# A helical minibinder against a PadR family regulator

The starting design is a 74-residue minibinder that lays its third helix across a PadR family transcriptional regulator from Microtetraspora. All structures and binding effects described here are computed predictions, not experimental findings.

Target sequence: MWEPKNLLSPCLLLLLGERPDHGYELVRRLRPLGIVDGDTSTVYRTLRSLERHGCLCSDWAPSGTGPARRVYRITAKGQAELLSWLGTLEETRRRLDYYMRRLAPLIENRRSHPDGV

Starting binder: DQSFYFSPLREMQRASSLRELERAYLSALRALLARFLRALRSGRGSPEAALRRYRAYVDATRDEFYFVYFDLID

Co-folded model of the target and the binder:
């Protein structure tokens, strides 16, 4: 089941696989990935859940010139989950590509013959 | 130096109820606002830098609030 809310966990694992980060910045980084809305509390709930399942870890850590922040990092378990997700996404992409190839001629035929009622 | 802010933040991290969490969170936000206003009144540094610092601390505090919040309600 591929709904935008179902993508939040793998997207967070992806972002943290790229680099550790804190919650506010993770929310900002999610926007280009199409995980859009004003429901930022769901991001924090998902981070908490991933940490409880051992896919992330976090520490409240001081910074040099700014405030201390809760910084999340992906774990080895989280990396394994991310790789498993990649396989699922690739299968889904192949299935969508197949469907789109079969659908495209039907749409093109209708546009090419608008009076063909 | 975050000593003026650190005590309410620690109380947030140790909160065992939503009421305790909310109380500590509001206390932290009040302390951050007071420090921001003091920086503006002093005239030292730019108002833009003071606002950026204030915003950074508010964002960090909100991150930790949600961390504790979702730990408490789960």
């Amino acid at each position: 089941m591929w709904e935008p809310k179902n993508l939040l966990s793998p997207c967070l694992l992806l972002l943290l696989g790229e680099r550790p980060d804190h919650g506010y910045e993770l929310v900002r980084r999610l926007r280009p990935l199409g995980i859009v809305d004003g429901d930022t509390s769901t991001v924090y709930r998902t981070l908490r859940s991933l940490e409880r399942h051992g896919c992330l870890c976090s520490d409240w850590a001081p910074s040099g010139t700014g405030p201390a922040r809760r910084v999340y990092r992906i774990t080895a378990k989280g990396q394994a989950e991310l790789l498993s997700w990649l396989g699922t996404l690739e299968e889904t992409r192949r299935r969508l590509d197949y469907y789109m190839r079969r659908l495209a001629p039907l749409i093109e035929n209708r546009r090419s013959h608008p009076d063909g009622v | 130096d975050q000593s003026f802010y650190f005590s309410p933040l620690r109380e947030m991290q140790r909160a065992s109820s939503l009421r305790e969490l909310e109380r500590a969170y509001l206390s932290a936000l009040r302390a951050l606002l007071a420090r921001f206003l003091r920086a503006l009144r002093s005239g030292r540094g730019s108002p833009e830098a003071a606002l950026r610092r204030y915003r950074a601390y508010v964002d960090a505090t909100r991150d930790e609030f949600y961390f504790v919040y979702f730990d408490l309600i789960d």

The binder's third helix meets the target at the loop carrying Pro67. Further along, binder Asp63 hydrogen-bonds to the target backbone at Gly23 and Tyr24, and binder Glu64 pairs with target Arg70. The binder's Tyr66, Phe67 and Phe70 follow as an aromatic cluster, and its Asp71 and Asp74 face the target's Arg45, Arg48 and Arg52. Each variant is built on, and compared with, the best design so far, called the incumbent.

## Along the third helix

Ala56Asp gives a predicted gain. Alanine only rests against target Pro67, whereas aspartate keeps that contact and adds a salt bridge to target Arg69. The new charge pair is the likely source of the improvement, and this variant becomes the incumbent.

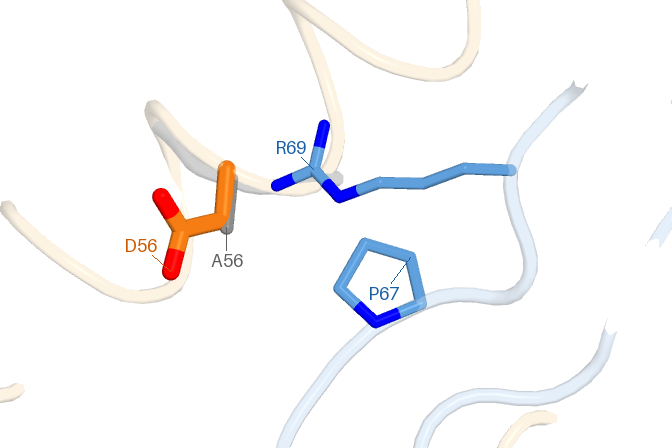
Ala56Asp beside target Pro67 and Arg69, with the old side chain gray, the new one orange and target residues blue. Here and below, any dashes link polar atoms that lie close in one sampled model; a bond that most other predictions lack is treated as absent in the text.

Asp71Trp+Asp74Gln is predicted to be very harmful. In the incumbent, these aspartates pair with target Arg48 and Arg52, respectively, while the variant cannot be placed reliably on the target. Removing negative charge opposite the arginines is a plausible cause, although the bulk of tryptophan may also matter.

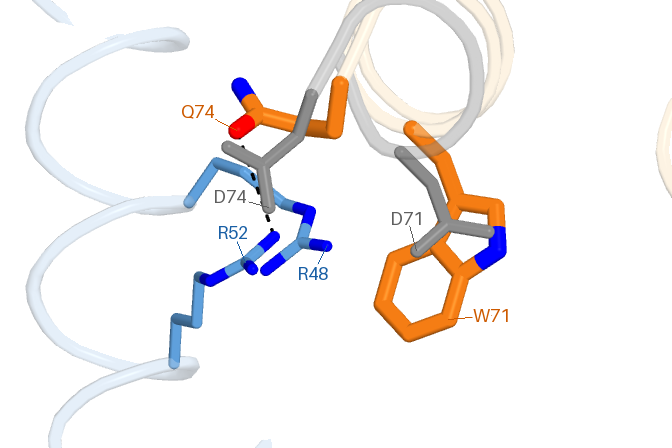
Asp71Trp+Asp74Gln with target Arg48 and Arg52.

Ala60Ser+Glu64Ile brings a large predicted loss. Isoleucine still touches target Trp60 but cannot replace glutamate's salt bridge to Arg70, and serine keeps alanine's contact with target Pro67 while losing Arg69. Elsewhere, binder Leu9 leaves target Trp60 and binder Asp63 loses its bond to target Gly23. The disturbance thus spreads, and neither swap can be blamed alone.

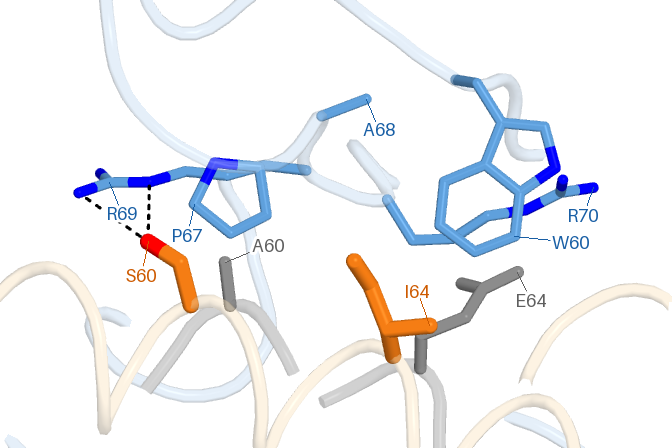
Ala60Ser+Glu64Ile with target Trp60, Pro67, Arg69 and Arg70.

Phe70Met is predicted to be deleterious. Methionine reaches the same target residues as the ring (Ser41, Tyr44, Arg45 and Arg48), but a hydrogen bond from the binder backbone to target Arg52 disappears. A flat, rigid ring probably suits this bed of tyrosine and arginines better than a flexible chain.

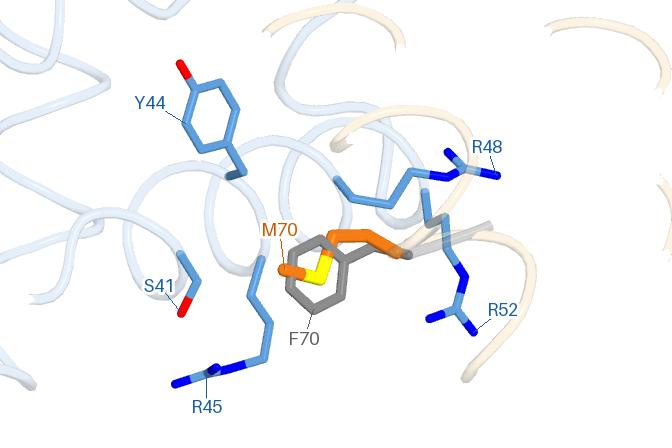
Phe70Met among target Ser41, Tyr44, Arg45, Arg48 and Arg52.

For Glu64Lys, the predicted loss is large. Glutamate lies against target Trp60 and pairs with Arg70, but with lysine no dependable binding mode emerges. The reversal presumably turns attraction to that arginine into repulsion.

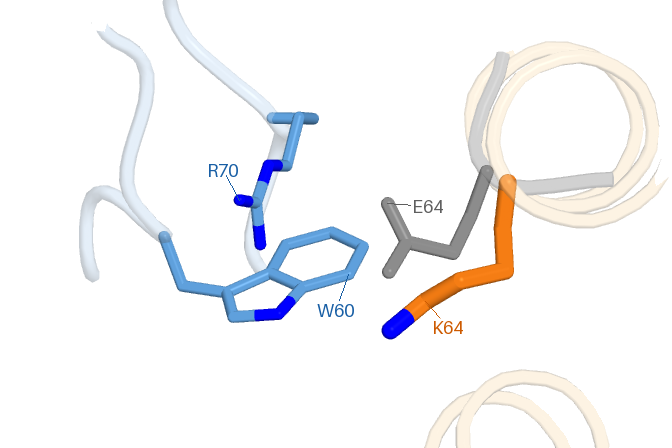
Glu64Lys beside target Trp60 and Arg70.

## The aromatic cluster and its neighbors

Asp63Ser+Phe70Asn is predicted to be strongly deleterious. Serine preserves the hydrogen bond to target Tyr44 but gives up those to the backbone of Gly23 and Tyr24. Asparagine touches target Arg45 and Arg48 without covering Ser41 and Tyr44 as the ring does. Both swaps thin the interface, and new contacts from binder Tyr5 and Phe6 do not compensate.

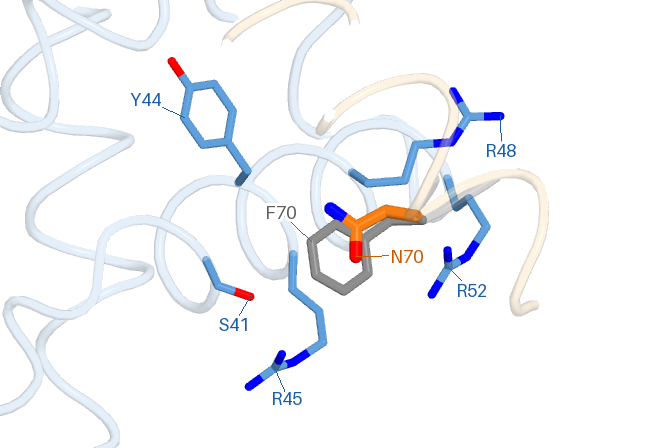
Phe70Asn with target Ser41, Tyr44, Arg45 and Arg48.

Tyr66Lys+Phe67Tyr produces a predicted loss. Lysine stays against target Tyr44 but trades contact with Ser41 for a hydrogen bond to Thr40. The new tyrosine keeps phenylalanine's contacts with target Arg48 and Arg70, reaches Tyr72 and hydrogen-bonds to Glu51. Losing the ring at binder position 66, or the bond from binder Asp63 to target Gly23, may outweigh these additions.

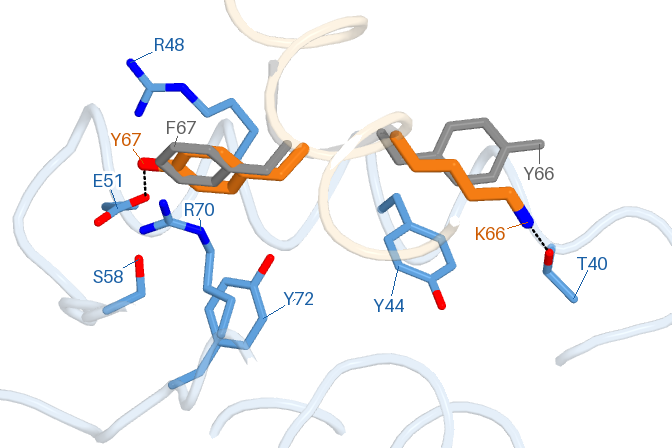
Tyr66Lys+Phe67Tyr with target Thr40, Tyr44, Glu51, Arg70 and Tyr72.

Phe67Val is predicted to be harmful. Valine retains contact with target Arg70 but no longer reaches Arg48, and fresh contacts between the binder's Tyr5 and Phe6 and the target's Pro67 loop do not offset this. A short, branched side chain seems unable to span the space between the arginines.

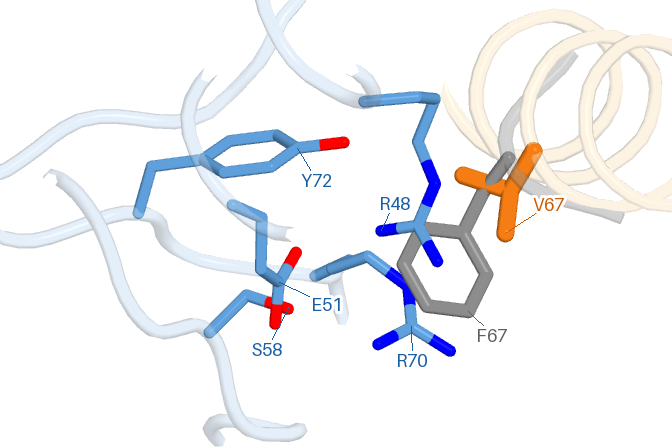
Phe67Val near target Arg48, Glu51 and Arg70.

With Phe67Ile+Asp71Lys comes a large predicted loss. The swaps remove the ring between target Arg48 and Arg70 and put a positive charge where an acid paired with Arg48. Repulsion is a reasonable suspect, but the modelled complex is too uncertain to show new contacts, and the swaps are not separated.

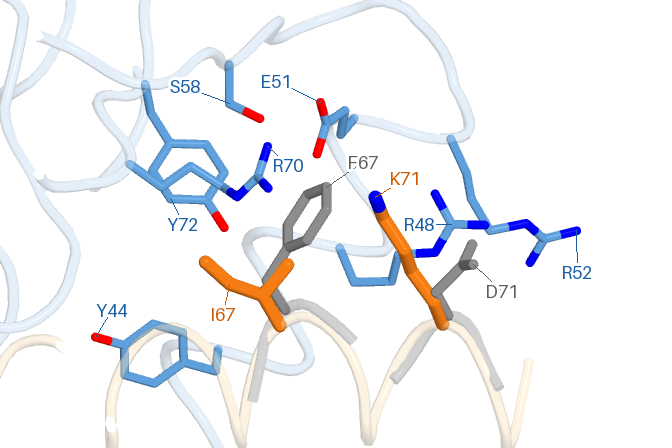
Phe67Ile+Asp71Lys with target Arg48, Arg52 and Arg70.

Tyr66Trp+Phe70Leu is predicted to be deleterious. Tryptophan covers target Ser41 and Tyr44 just as tyrosine does. Leucine, however, loses phenylalanine's contact with target Ser41 and the backbone hydrogen bond to target Arg52. The contacts point toward binder position 70, in keeping with the methionine result.

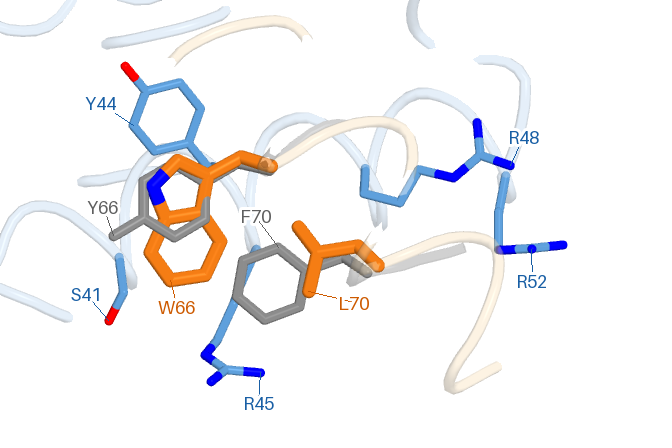
Tyr66Trp+Phe70Leu against target Ser41, Tyr44, Arg45 and Arg48.

## The rim of the interface

Asp56Trp leads to a predicted loss. Tryptophan spreads over target Ser63, Gly66, Pro67 and Arg69 and hydrogen-bonds to the Pro67 backbone, but forfeits aspartate's salt bridge to Arg69. Even though binder Asp63 now pairs with that arginine, an acid at position 56 appears to be worth more than a broader footprint.

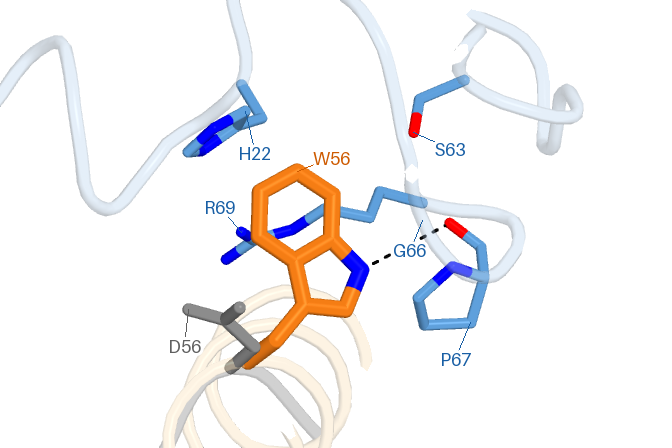
Asp56Trp with target Ser63, Gly66, Pro67 and Arg69.

Tyr66His is predicted to be harmful. Histidine remains against target Tyr44 but loses tyrosine's contact with Ser41. The smaller, more polar ring probably covers this face of the target helix less well.

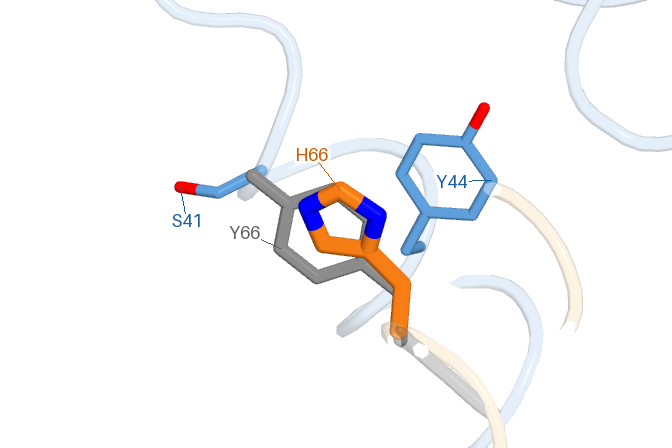
Tyr66His beside target Ser41 and Tyr44.

Tyr66Trp+Asp74Glu is predicted to be neutral, so the incumbent stays. Tryptophan maintains the packing against target Ser41 and Tyr44, and glutamate maintains the salt bridge to target Arg52. Unless the swaps cancel each other, both positions tolerate a larger side chain of the same kind, which also casts suspicion on leucine in Tyr66Trp+Phe70Leu.

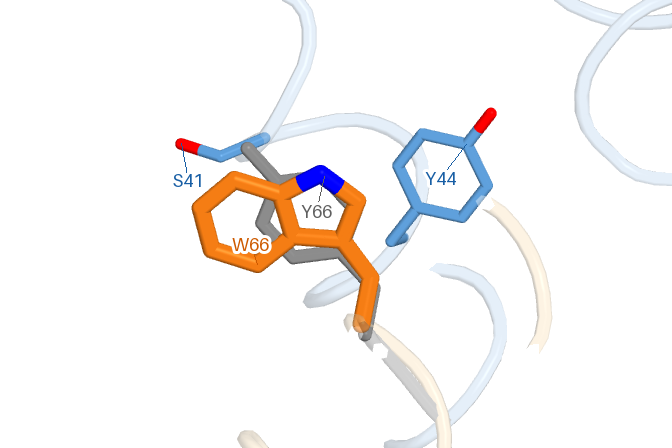
Tyr66Trp beside target Ser41 and Tyr44.

Gln2Asn is predicted to be harmless, but offers no advantage and is not kept. Glutamine touches target Pro67 and hydrogen-bonds to the backbone of Gly66, while the shorter asparagine makes no lasting contact. This attachment near the binder's amino terminus apparently contributes little.

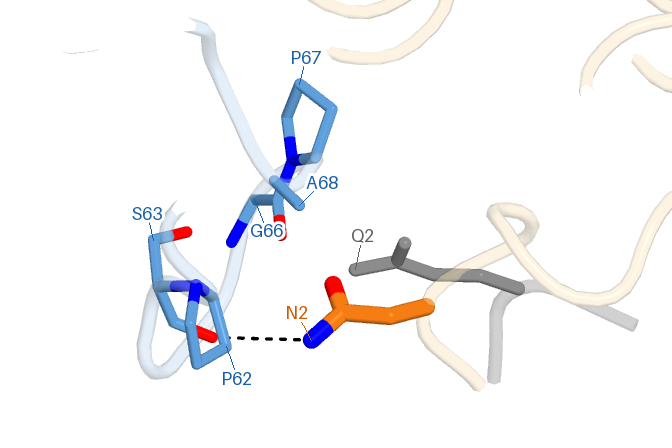
Gln2Asn near target Gly66, Pro67 and Ala68.

## Around target Tyr24, Arg69 and Arg70

Asp56Trp+Asp63Leu incurs a large predicted loss. The swaps remove both the acid paired with target Arg69 and the acid bonded to target Gly23, Tyr24 and Tyr44, leaving no convincing docked arrangement. Since Asp56Trp alone costs less, leucine probably adds to the damage, as its side chain cannot accept hydrogen bonds.

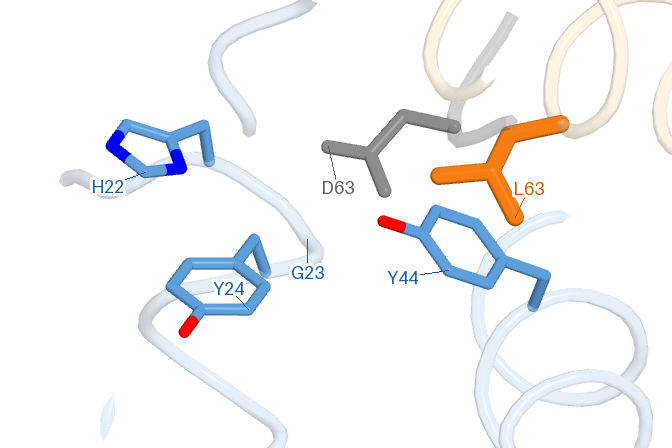
Asp63Leu with target His22, Gly23, Tyr24 and Tyr44.

Gln2Lys+Ala60Met is predicted to be deleterious. Lysine loses glutamine's hold on the target loop, while methionine keeps alanine's contacts with target Pro67 and Arg69 and adds Trp60. The contacts do not readily explain the result, given that Gln2Asn sheds the same loop contacts harmlessly. Crowding by methionine or added positive charge could be responsible.

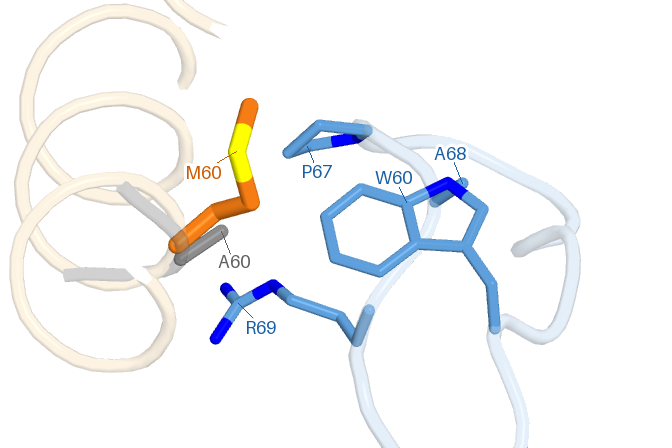
Ala60Met with target Trp60, Pro67 and Arg69.

Asp63Glu yields a predicted loss. Glutamate keeps the hydrogen bond to the target's Tyr24 backbone and gains a bond to His22 and a salt bridge to Arg69, but gives up hydrogen bonds to Gly23 and Tyr44. Charge alone therefore seems insufficient. Aspartate probably has the reach to seat its carboxylate against the exposed backbone amides at the start of this target helix.

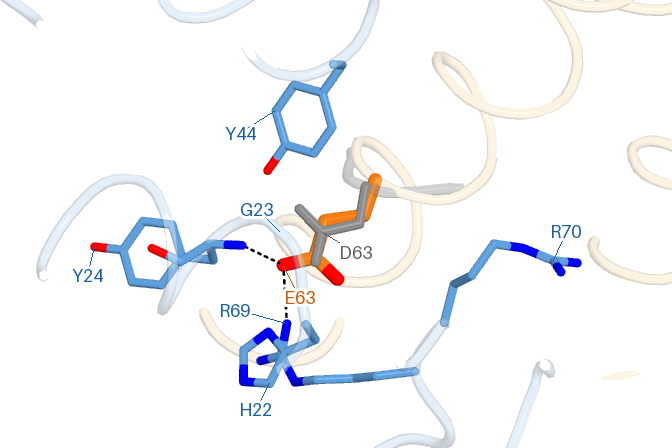
Asp63Glu with target His22, Gly23, Tyr24, Tyr44 and Arg69.

Asp59Glu+Phe67Tyr is predicted to be beneficial and becomes the incumbent. Glutamate still lies against target Tyr24 and, being longer, also forms a salt bridge with Arg69. Tyrosine keeps contact with target Arg70, leaves Arg48, and adds packing against Tyr72 and a hydrogen bond to Glu51. Neither swap is tested alone, so the credit cannot be divided. The same Glu51 bond appears in Tyr66Lys+Phe67Tyr, hinting that lysine is the liability there.

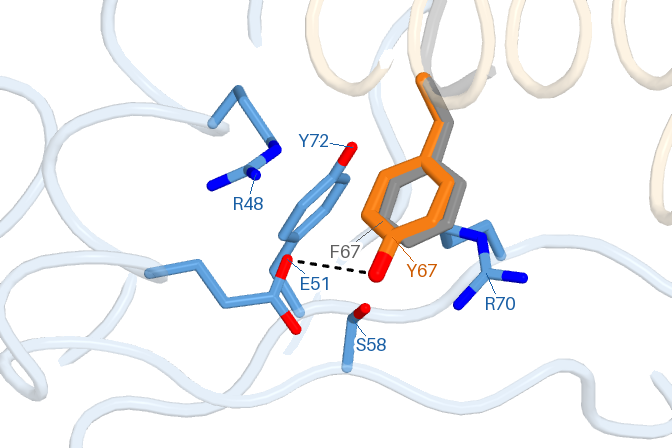
Phe67Tyr with target Arg48, Glu51, Arg70 and Tyr72.

## The whole interface

The best design overall carries Ala56Asp+Asp59Glu+Phe67Tyr. It shows a predicted gain over the start, and its interface is modelled with confidence.

Final binder: DQSFYFSPLREMQRASSLRELERAYLSALRALLARFLRALRSGRGSPEAALRRYRDYVEATRDEFYYVYFDLID

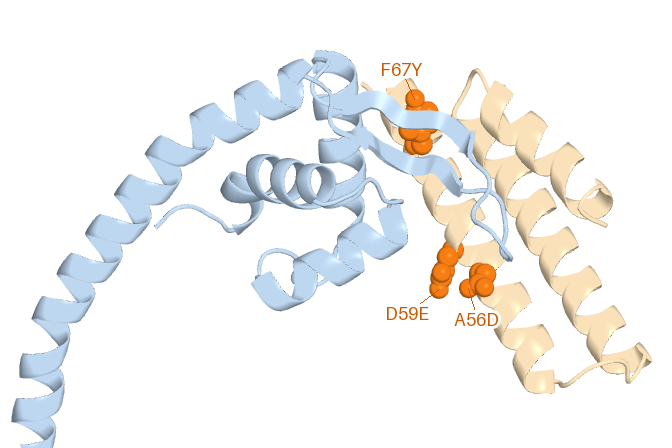
The final complex, with the target pale blue, the binder pale orange and the side chains from Ala56Asp+Asp59Glu+Phe67Tyr as orange spheres.

Against this arginine-rich surface, the predictions favor a helix bearing well-placed acids and aromatic rings. Binder position 63 calls for aspartate to meet the target backbone at Gly23 and Tyr24, and position 64 for glutamate to pair with target Arg70. Acids at binder positions 56 and 59 engage target Arg69, while those at 71 and 74 face the target's Arg45, Arg48 and Arg52, although the evidence for 59, 71 and 74 comes only from combined swaps.

Among the binder's rings, the predictions favor tyrosine or possibly tryptophan at 66, phenylalanine at 70, and an aromatic at 67, where tyrosine can reach target Glu51. Position 60 seems best left as alanine, while the contacts of position 2 appear dispensable. The changes to avoid are replacing interface acids with positive or hydrophobic residues, exchanging the rings for smaller or aliphatic side chains, and lengthening binder Asp63 by even one carbon.